Scientist: The target is a phage tail assembly protein from Arcobacteraceae: MSNTVKLKAKLDDVIIELEGELKVGGKPVSKIIMRQPLIKDIKLVNHIEDEIENNATLIANLTGHTVEEIESLPTHIFEALIEGLQSFQSSKEVMS

The starting antibody Fv, numbered sequentially along each chain, is: VH: EVQLVESGGGLVQPGGSLRLSCAASGFTVSDSYIHWVRQAPGKGLEWVASILAVLGDTYYADSVKGRFTISADTSKNTAYLQMNSLRAEDTAVYYCARSNPYVKGSYFDYWGQGTLVTVSS VL: DIQMTQSPSSLSASVGDRVTITCRASQSVSFFLAWYQQKPGKAPKLLIYSNSKLQSGVPSRFSGSRSGTDFTLTISSLQPEDFATYYCQQEYKGGIYTFGQGTKVEIK

Backbone model:
Amino acid sequence: MSNTVKLKAKLDDVIIELEGELKVGGKPVSKIIMRQPLIKDIKLVNHIEDEIENNATLIANLTGHTVEEIESLPTHIFEALIEGLQSFQSSKEVMS
Amino acid sequence: EVQLVESGGGLVQPGGSLRLSCAASGFTVSDSYIHWVRQAPGKGLEWVASILAVLGDTYYADSVKGRFTISADTSKNTAYLQMNSLRAEDTAVYYCARSNPYVKGSYFDYWGQGTLVTVSS
Amino acid sequence: DIQMTQSPSSLSASVGDRVTITCRASQSVSFFLAWYQQKPGKAPKLLIYSNSKLQSGVPSRFSGSRSGTDFTLTISSLQPEDFATYYCQQEYKGGIYTFGQGTKVEIK
């Protein structure tokens, strides 16, 4: 499994490429694309106390899948999506 | 490089007040959770408070609710902990730390050096 | 509240020993756990995040695992710089954080 950041006109998407055949919503999927979160995306989920439900809901909103689809993923794929979320927090030096 | 630097610790009497600062560099305070975690002498780590300034979200440990207020000044890239009605049991080294705002089940990847607060008659 | 119980509270070990520290959550409300190392007079340092992922710069002799509500930190071959206090940590209920009480690893 590899987690690929794809360079396009918009450099903030996270792309998780899948080697096997993974079914999402009953359809084979070769990759999952997760867009940059907006403030409103965090706001929509921030009240959810359950960790898995919170993370799955944010991921669902960022990928265009349903929460059920995300929660039904194999654990290692779900963990890769979590690592994708973590990558949006910049570790670059911030000059103010 | 990501850095957090606490300041404002010192000696204060019971019932007194103190304000701690956490100056951040290498990232923008408003885009992260900032936390205060304390450690009493010879004791373990205790989470105290958190803020996500971009949303105005604040969270407090039960032990400090109503007495402590976490805040941030985004123009100074600094978080604050206002501590009122201090008690002897508030004596600790106070650390600030950050975590990822996009992930629940998060962790503190960068910590400051800590600032000592002593509450003593 | 949720309690994180570490065992043992302290241990003595020799350089080269395999060391295992367990953290148990009082209930199964969080999937992810982190481990920190703290040396006297220093801030804690993140070792392991998300149960088993090594933070950048952490030696591979450190590993983490999960079985239900039991989380384990293992040091496969203890080095002199590993004598420290170790803490586990979880977030639960959307913004509440709790630490284990700590495990002190001392030189034998």

Colleague: All structures and outcomes here are computed predictions, with no binding measurements behind them.

Scientist: VL S50 grazes target Q86. What does S50→T do?

Colleague: It ranks better and becomes the working design. Threonine still only grazes Q86, so the benefit may be indirect: VH Y107 gains a hydrogen bond to that glutamine, although two VL hydrogen bonds disappear.

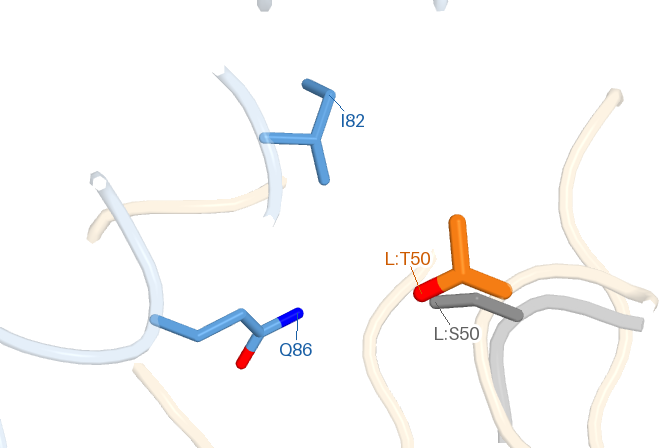
VL S50→T near target I82 and Q86, with the old side chain gray, the new orange and the target blue. These views use one predicted model apiece and draw its polar contacts as dashes; the text counts only contacts that most of the models share.

Scientist: And VH P101→M with Y102→W? The proline touches target Q89, and the tyrosine meets P37, I42, L85 and F88.

Colleague: The pair is predicted to strengthen binding and is kept. Methionine reaches target I42, while tryptophan retains the tyrosine's partners and adds L38. Fuller coverage of this hydrophobic patch probably helps, though neither replacement is isolated.

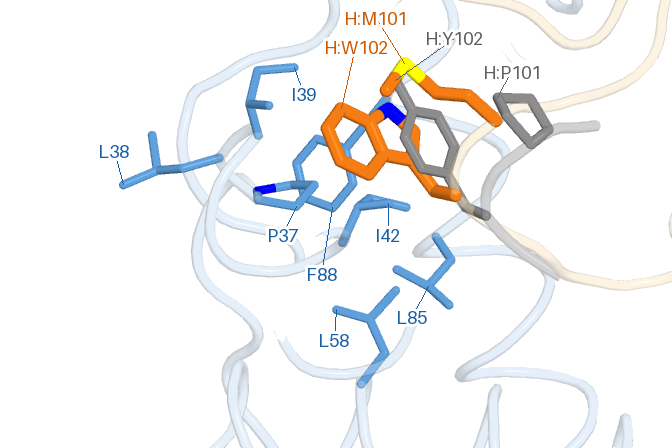
VH P101→M and Y102→W among target P37, L38, I42, L85 and F88.

Scientist: VH D57 hydrogen-bonds to target N46. VH K104 lies against target E49, E51 and N54, its backbone bonding to N55. What about D57→T with K104→N?

Colleague: That ranks worse. Both hydrogen bonds survive, but asparagine loses target E49 and E51. A short, neutral side chain may suit this acidic stretch poorly, though threonine could also contribute.

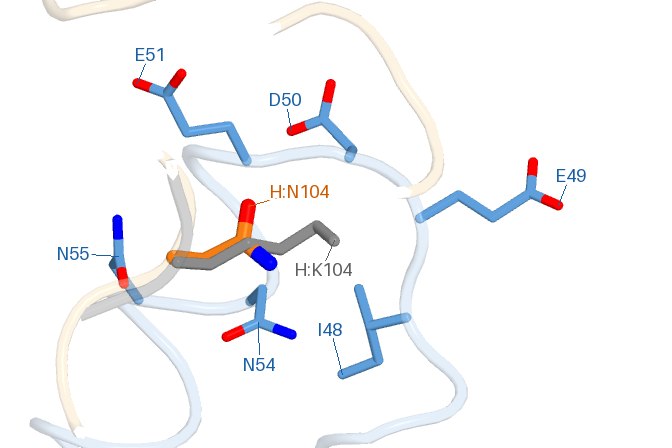
VH K104→N beside target E49, E51, N54 and N55.

Scientist: Suppose VH D57→S comes with VL F32→I, whose original ring touches target E51 and I82?

Colleague: This variant ranks better, and both replacements carry forward. Serine keeps the bond to target N46, isoleucine adds a backbone bond to E51, and VL T50 gains contact with target E83. The smaller residues may let the loops settle more closely.

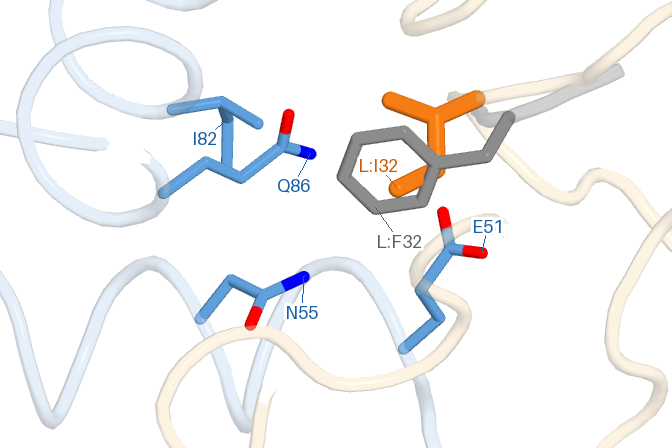
VL F32→I near target E51 and I82.

Scientist: Take VH L55→N with VL F31→H, T50→H and G94→S. On the target, the leucine covers I42, K43 and N46; the phenylalanine I52, T75, F78 and E79; the threonine I82, E83 and Q86. The glycine shares a backbone hydrogen bond with E49.

Colleague: Predicted binding weakens sharply. The binder shifts and most of those contacts fade, despite a new bond from VL H31 to target D50. Lost nonpolar contact is a plausible cause.

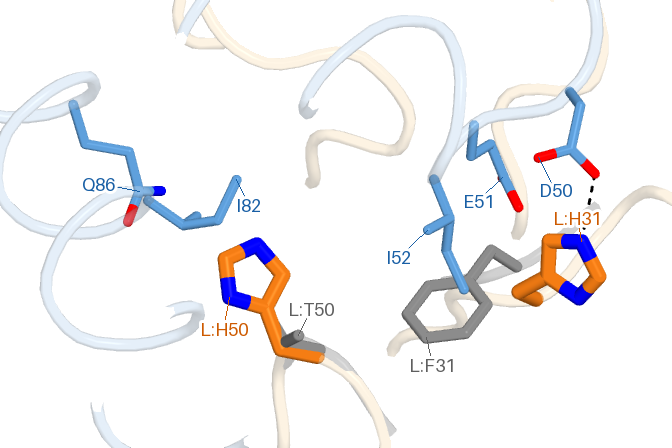
VL F31→H and T50→H near target D50, I52 and I82, with the old binder overlaid on the new pose.

Scientist: What about VH W102→L and Y107→E with VL T50→S and E91→N? The tryptophan covers the hydrophobic patch, the tyrosine and threonine touch target Q86, and the glutamate sits near like-charged target E51.

Colleague: They rank far worse. Leucine loses target L38, and serine loses I82, E83 and the Q86 bond. Those losses may outweigh the relieved repulsion and a new bond from VH E107 to target Q86.

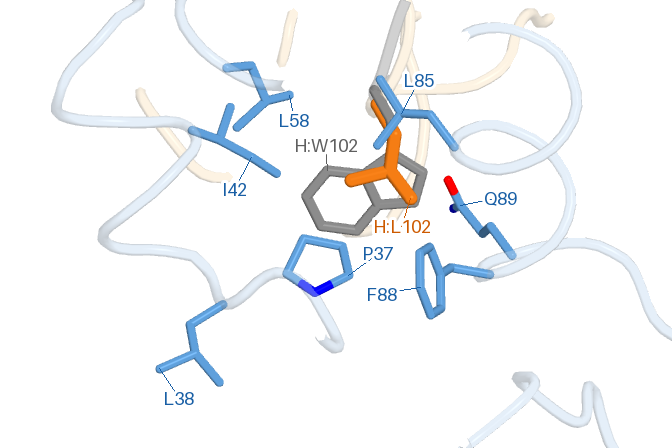
VH W102→L among target P37, L38, I42 and F88.

Scientist: VH K104 now lies along target E49, D50, E51 and N54. Does K104→R matter alone?

Colleague: The ranking holds about level, so lysine stays. Arginine trades contacts along the acidic residues for hydrogen bonds to the backbone of target I48 and E49, apparently an even exchange.

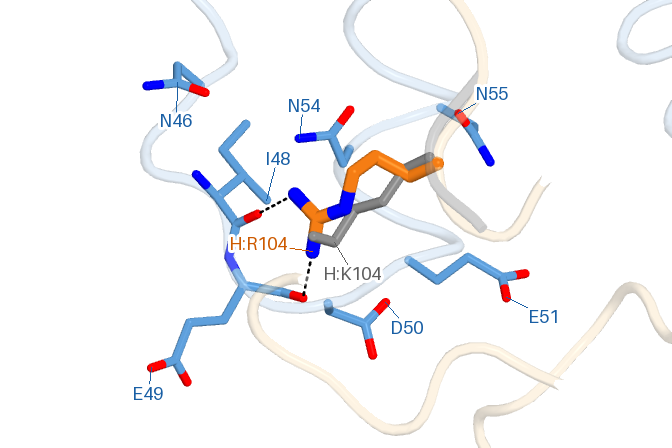
VH K104→R beside target I48, E49 and N54.

Scientist: And VH K104→R at that stretch plus W102→L at the hydrophobic patch?

Colleague: Together they are predicted to weaken binding. Arginine makes the same backbone bonds, while leucine loses target L38 and F88. Since arginine alone is neutral, leucine looks responsible in this setting.

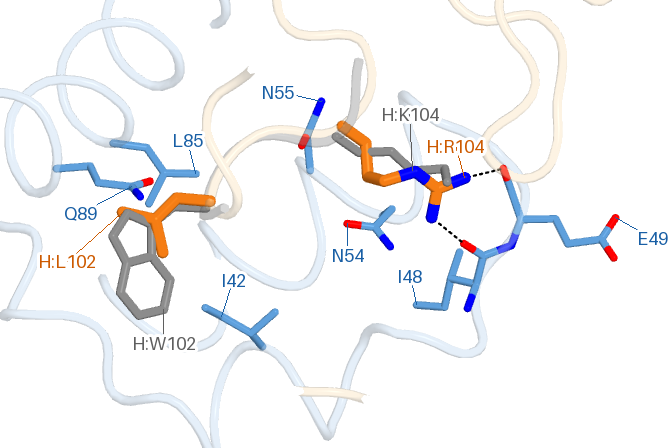
VH W102→L and K104→R with target I42, I48, E49 and L85.

Scientist: How about VH K104→Y with VL I32→K? Both original residues touch target E51.

Colleague: That ranks much worse. Tyrosine preserves the old contacts and the new lysine forms a salt bridge with E51, but neighboring VL F31 loses target T75, F78 and its backbone bond to E51. That disturbance may be the cost.

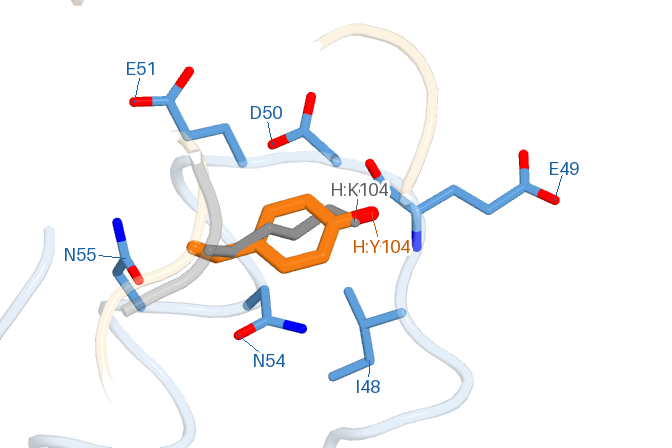
VH K104→Y along target E49, D50, E51 and N54.

Scientist: VH G26 has no consistent target partner. What happens with G26→S?

Colleague: Predicted binding is essentially unchanged, and glycine stays. Serine merely brushes target V94, probably too lightly to matter.

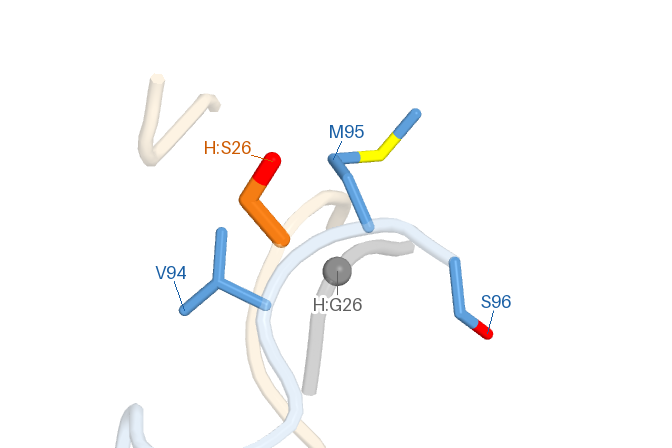
VH G26→S near target V94, M95 and S96.

Scientist: Consider VH L55→W, W102→F and Y107→L with VL K93→D. The first two positions share target I42, the tyrosine touches Q86, and the lysine touches E49.

Colleague: Binding is predicted to weaken greatly. The new tryptophan adds target I39, but phenylalanine loses L38 and L85, and aspartate brings negative charge beside E49. Thinner coverage and repulsion may both contribute.

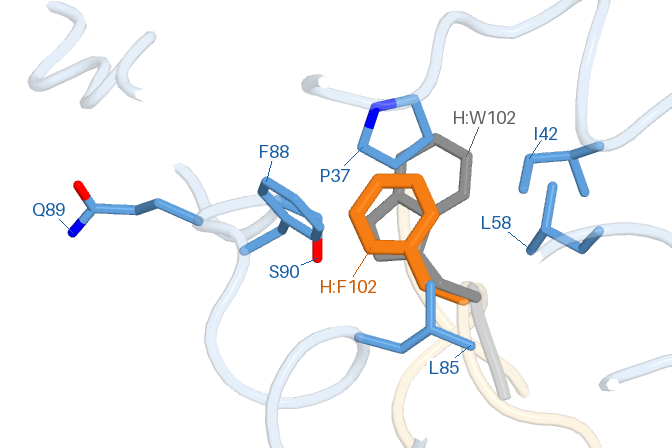
VH W102→F among target P37, I42, L85 and F88.

Scientist: VL Y49, in the framework, skims target Q86. What if Y49→S accompanies VH K104→R?

Colleague: It ranks about the same and is not adopted. Serine hydrogen-bonds to target E83 and arginine to the I48 and E49 backbone, without evident net benefit.

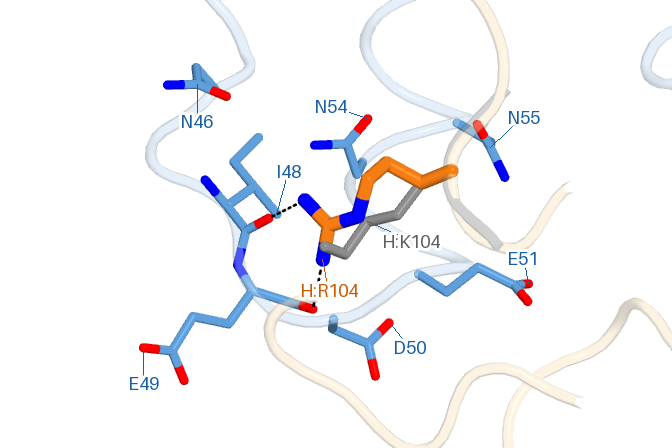
VH K104→R near target I48, E49 and N55.

Scientist: And VH G26→L, Y33→F, L55→K and R98→S? Of these, only L55 has substantial contacts, with target I42, K43 and N46.

Colleague: This variant ranks far worse. The new leucine reaches target V5 and V94, but lysine loses I42 and puts positive charge beside K43. That mismatch may matter, as may changes within the antibody.

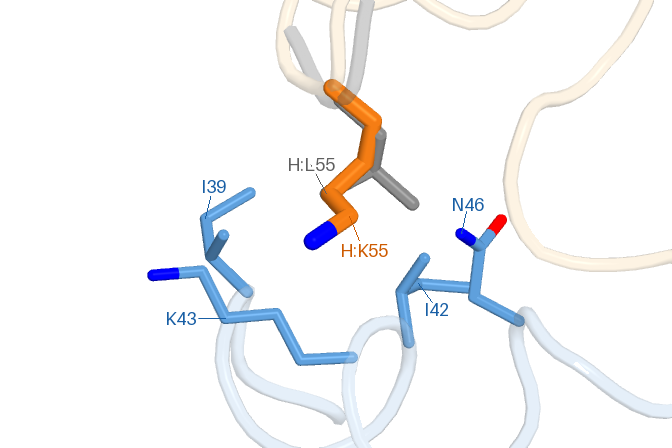
VH L55→K beside target I42, K43 and N46.

Scientist: What about VH G26→V, at that noncontacting position, with VL S52→M, where serine skims target E79?

Colleague: The ranking hardly moves, and neither is kept. Valine finds no steady partner and methionine still only skims E79, suggesting both positions are peripheral.

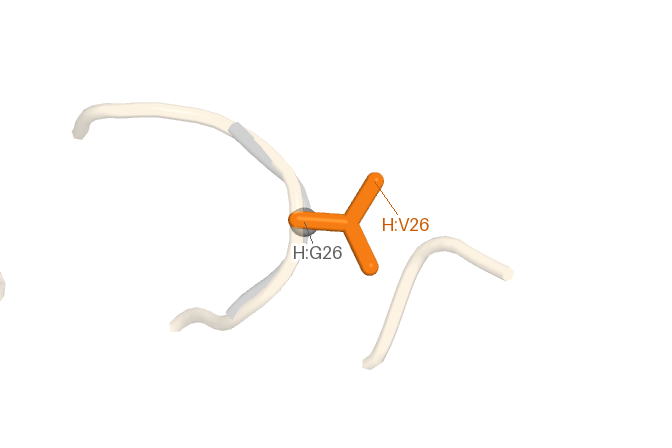
VH G26→V with the old binder overlaid on the new pose and no target residue close enough to draw.

Scientist: VH N100 hydrogen-bonds to target Q86 and Q89. How does N100→T fare with W102→L at the hydrophobic patch?

Colleague: About level, so the working design stands. Threonine loses those bonds, and leucine loses target L38 and L85 while gaining Q89. The contacts don't explain why leucine is tolerated here.

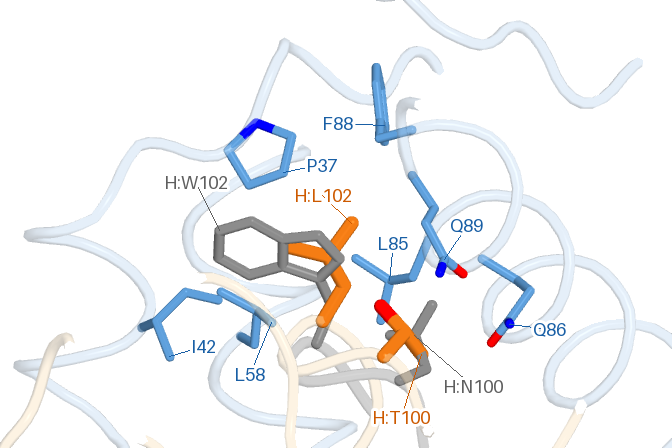
VH N100→T and W102→L near target I42, Q86, F88 and Q89.

Scientist: Take VH K104→R, S106→A and Y107→P with VL Y49→S. The lysine lines the acidic stretch, VH Y107 rests against target Q86, and the other two graze it.

Colleague: This ranks better and becomes the working design. Arginine bonds to the backbone of target N46 and I48, serine bonds to E83, and VL E91 no longer crowds target E51. Arginine and serine together are neutral, so alanine, proline or both seem necessary. They only brush Q86 and may act through loop shape.

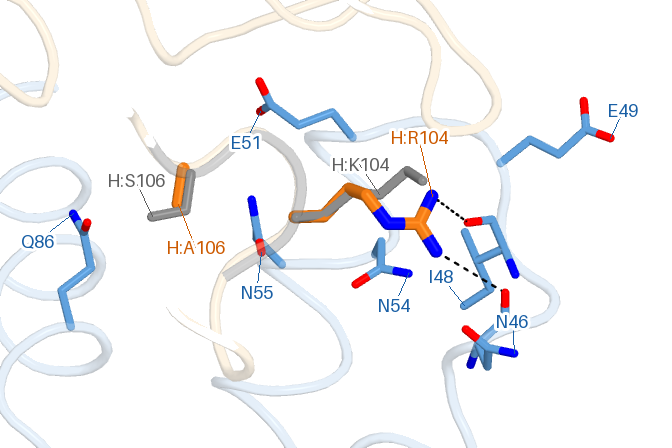
VH K104→R and S106→A with target N46, I48, E51 and Q86.

Scientist: And VH L55→I and G105→S with VL S49→Y and E91→K? The leucine covers target I42, K43 and N46, the serine bonds to E83, and the glycine and glutamate skim E51.

Colleague: Predicted binding is much weaker. Isoleucine misses target I42, and tyrosine loses the E83 bond. VH R104 gains a salt bridge to target E51, but backbone bonds to E51 and N55 disappear, probably a poor trade.

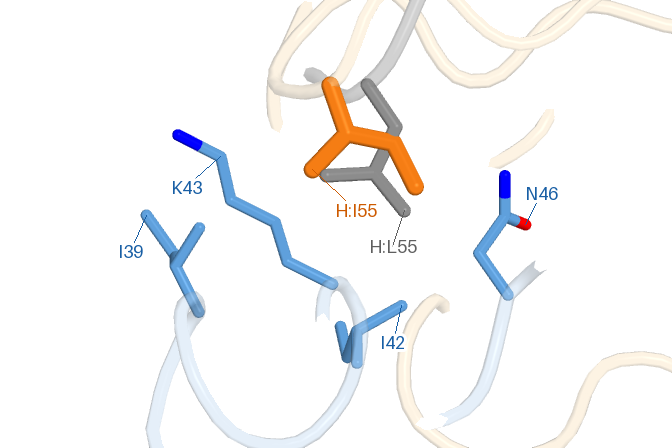
VH L55→I near target I42, K43 and N46.

Scientist: Which design is best overall?

Colleague: The one carrying VH D57→S, P101→M, Y102→W, K104→R, S106→A and Y107→P, with VL F32→I, Y49→S and S50→T. It ranks far better than the start, with a confidently predicted interface: VH: EVQLVESGGGLVQPGGSLRLSCAASGFTVSDSYIHWVRQAPGKGLEWVASILAVLGSTYYADSVKGRFTISADTSKNTAYLQMNSLRAEDTAVYYCARSNMWVRGAPFDYWGQGTLVTVSS VL: DIQMTQSPSSLSASVGDRVTITCRASQSVSFILAWYQQKPGKAPKLLISTNSKLQSGVPSRFSGSRSGTDFTLTISSLQPEDFATYYCQQEYKGGIYTFGQGTKVEIK

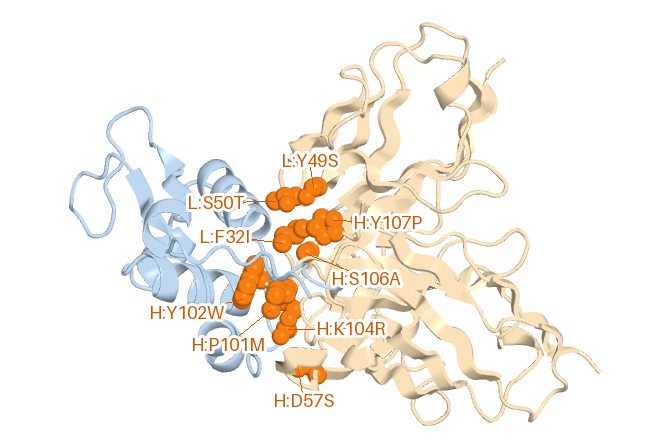
The final complex, with the target pale blue, the binder pale orange and changed side chains as orange spheres.

Scientist: What does this target want from a binder?

Colleague: The predictions favor hydrophobic coverage: tryptophan at VH 102 against target P37, L38, I42 and F88, leucine at VH 55 against target I42, and phenylalanine at VL 31 against target I52 and F78. They also favor a long, basic residue at VH 104 along the acidic stretch, and small hydroxyl side chains at VH 57, VL 49 and VL 50 to bond with target N46, E83 and Q86.

They tend to disfavor shrinking VH 102, placing like charges beside target K43 or E49, and gaining a salt bridge to target E51 at the expense of backbone bonds. Those warnings come from combined replacements, so individual blame remains uncertain.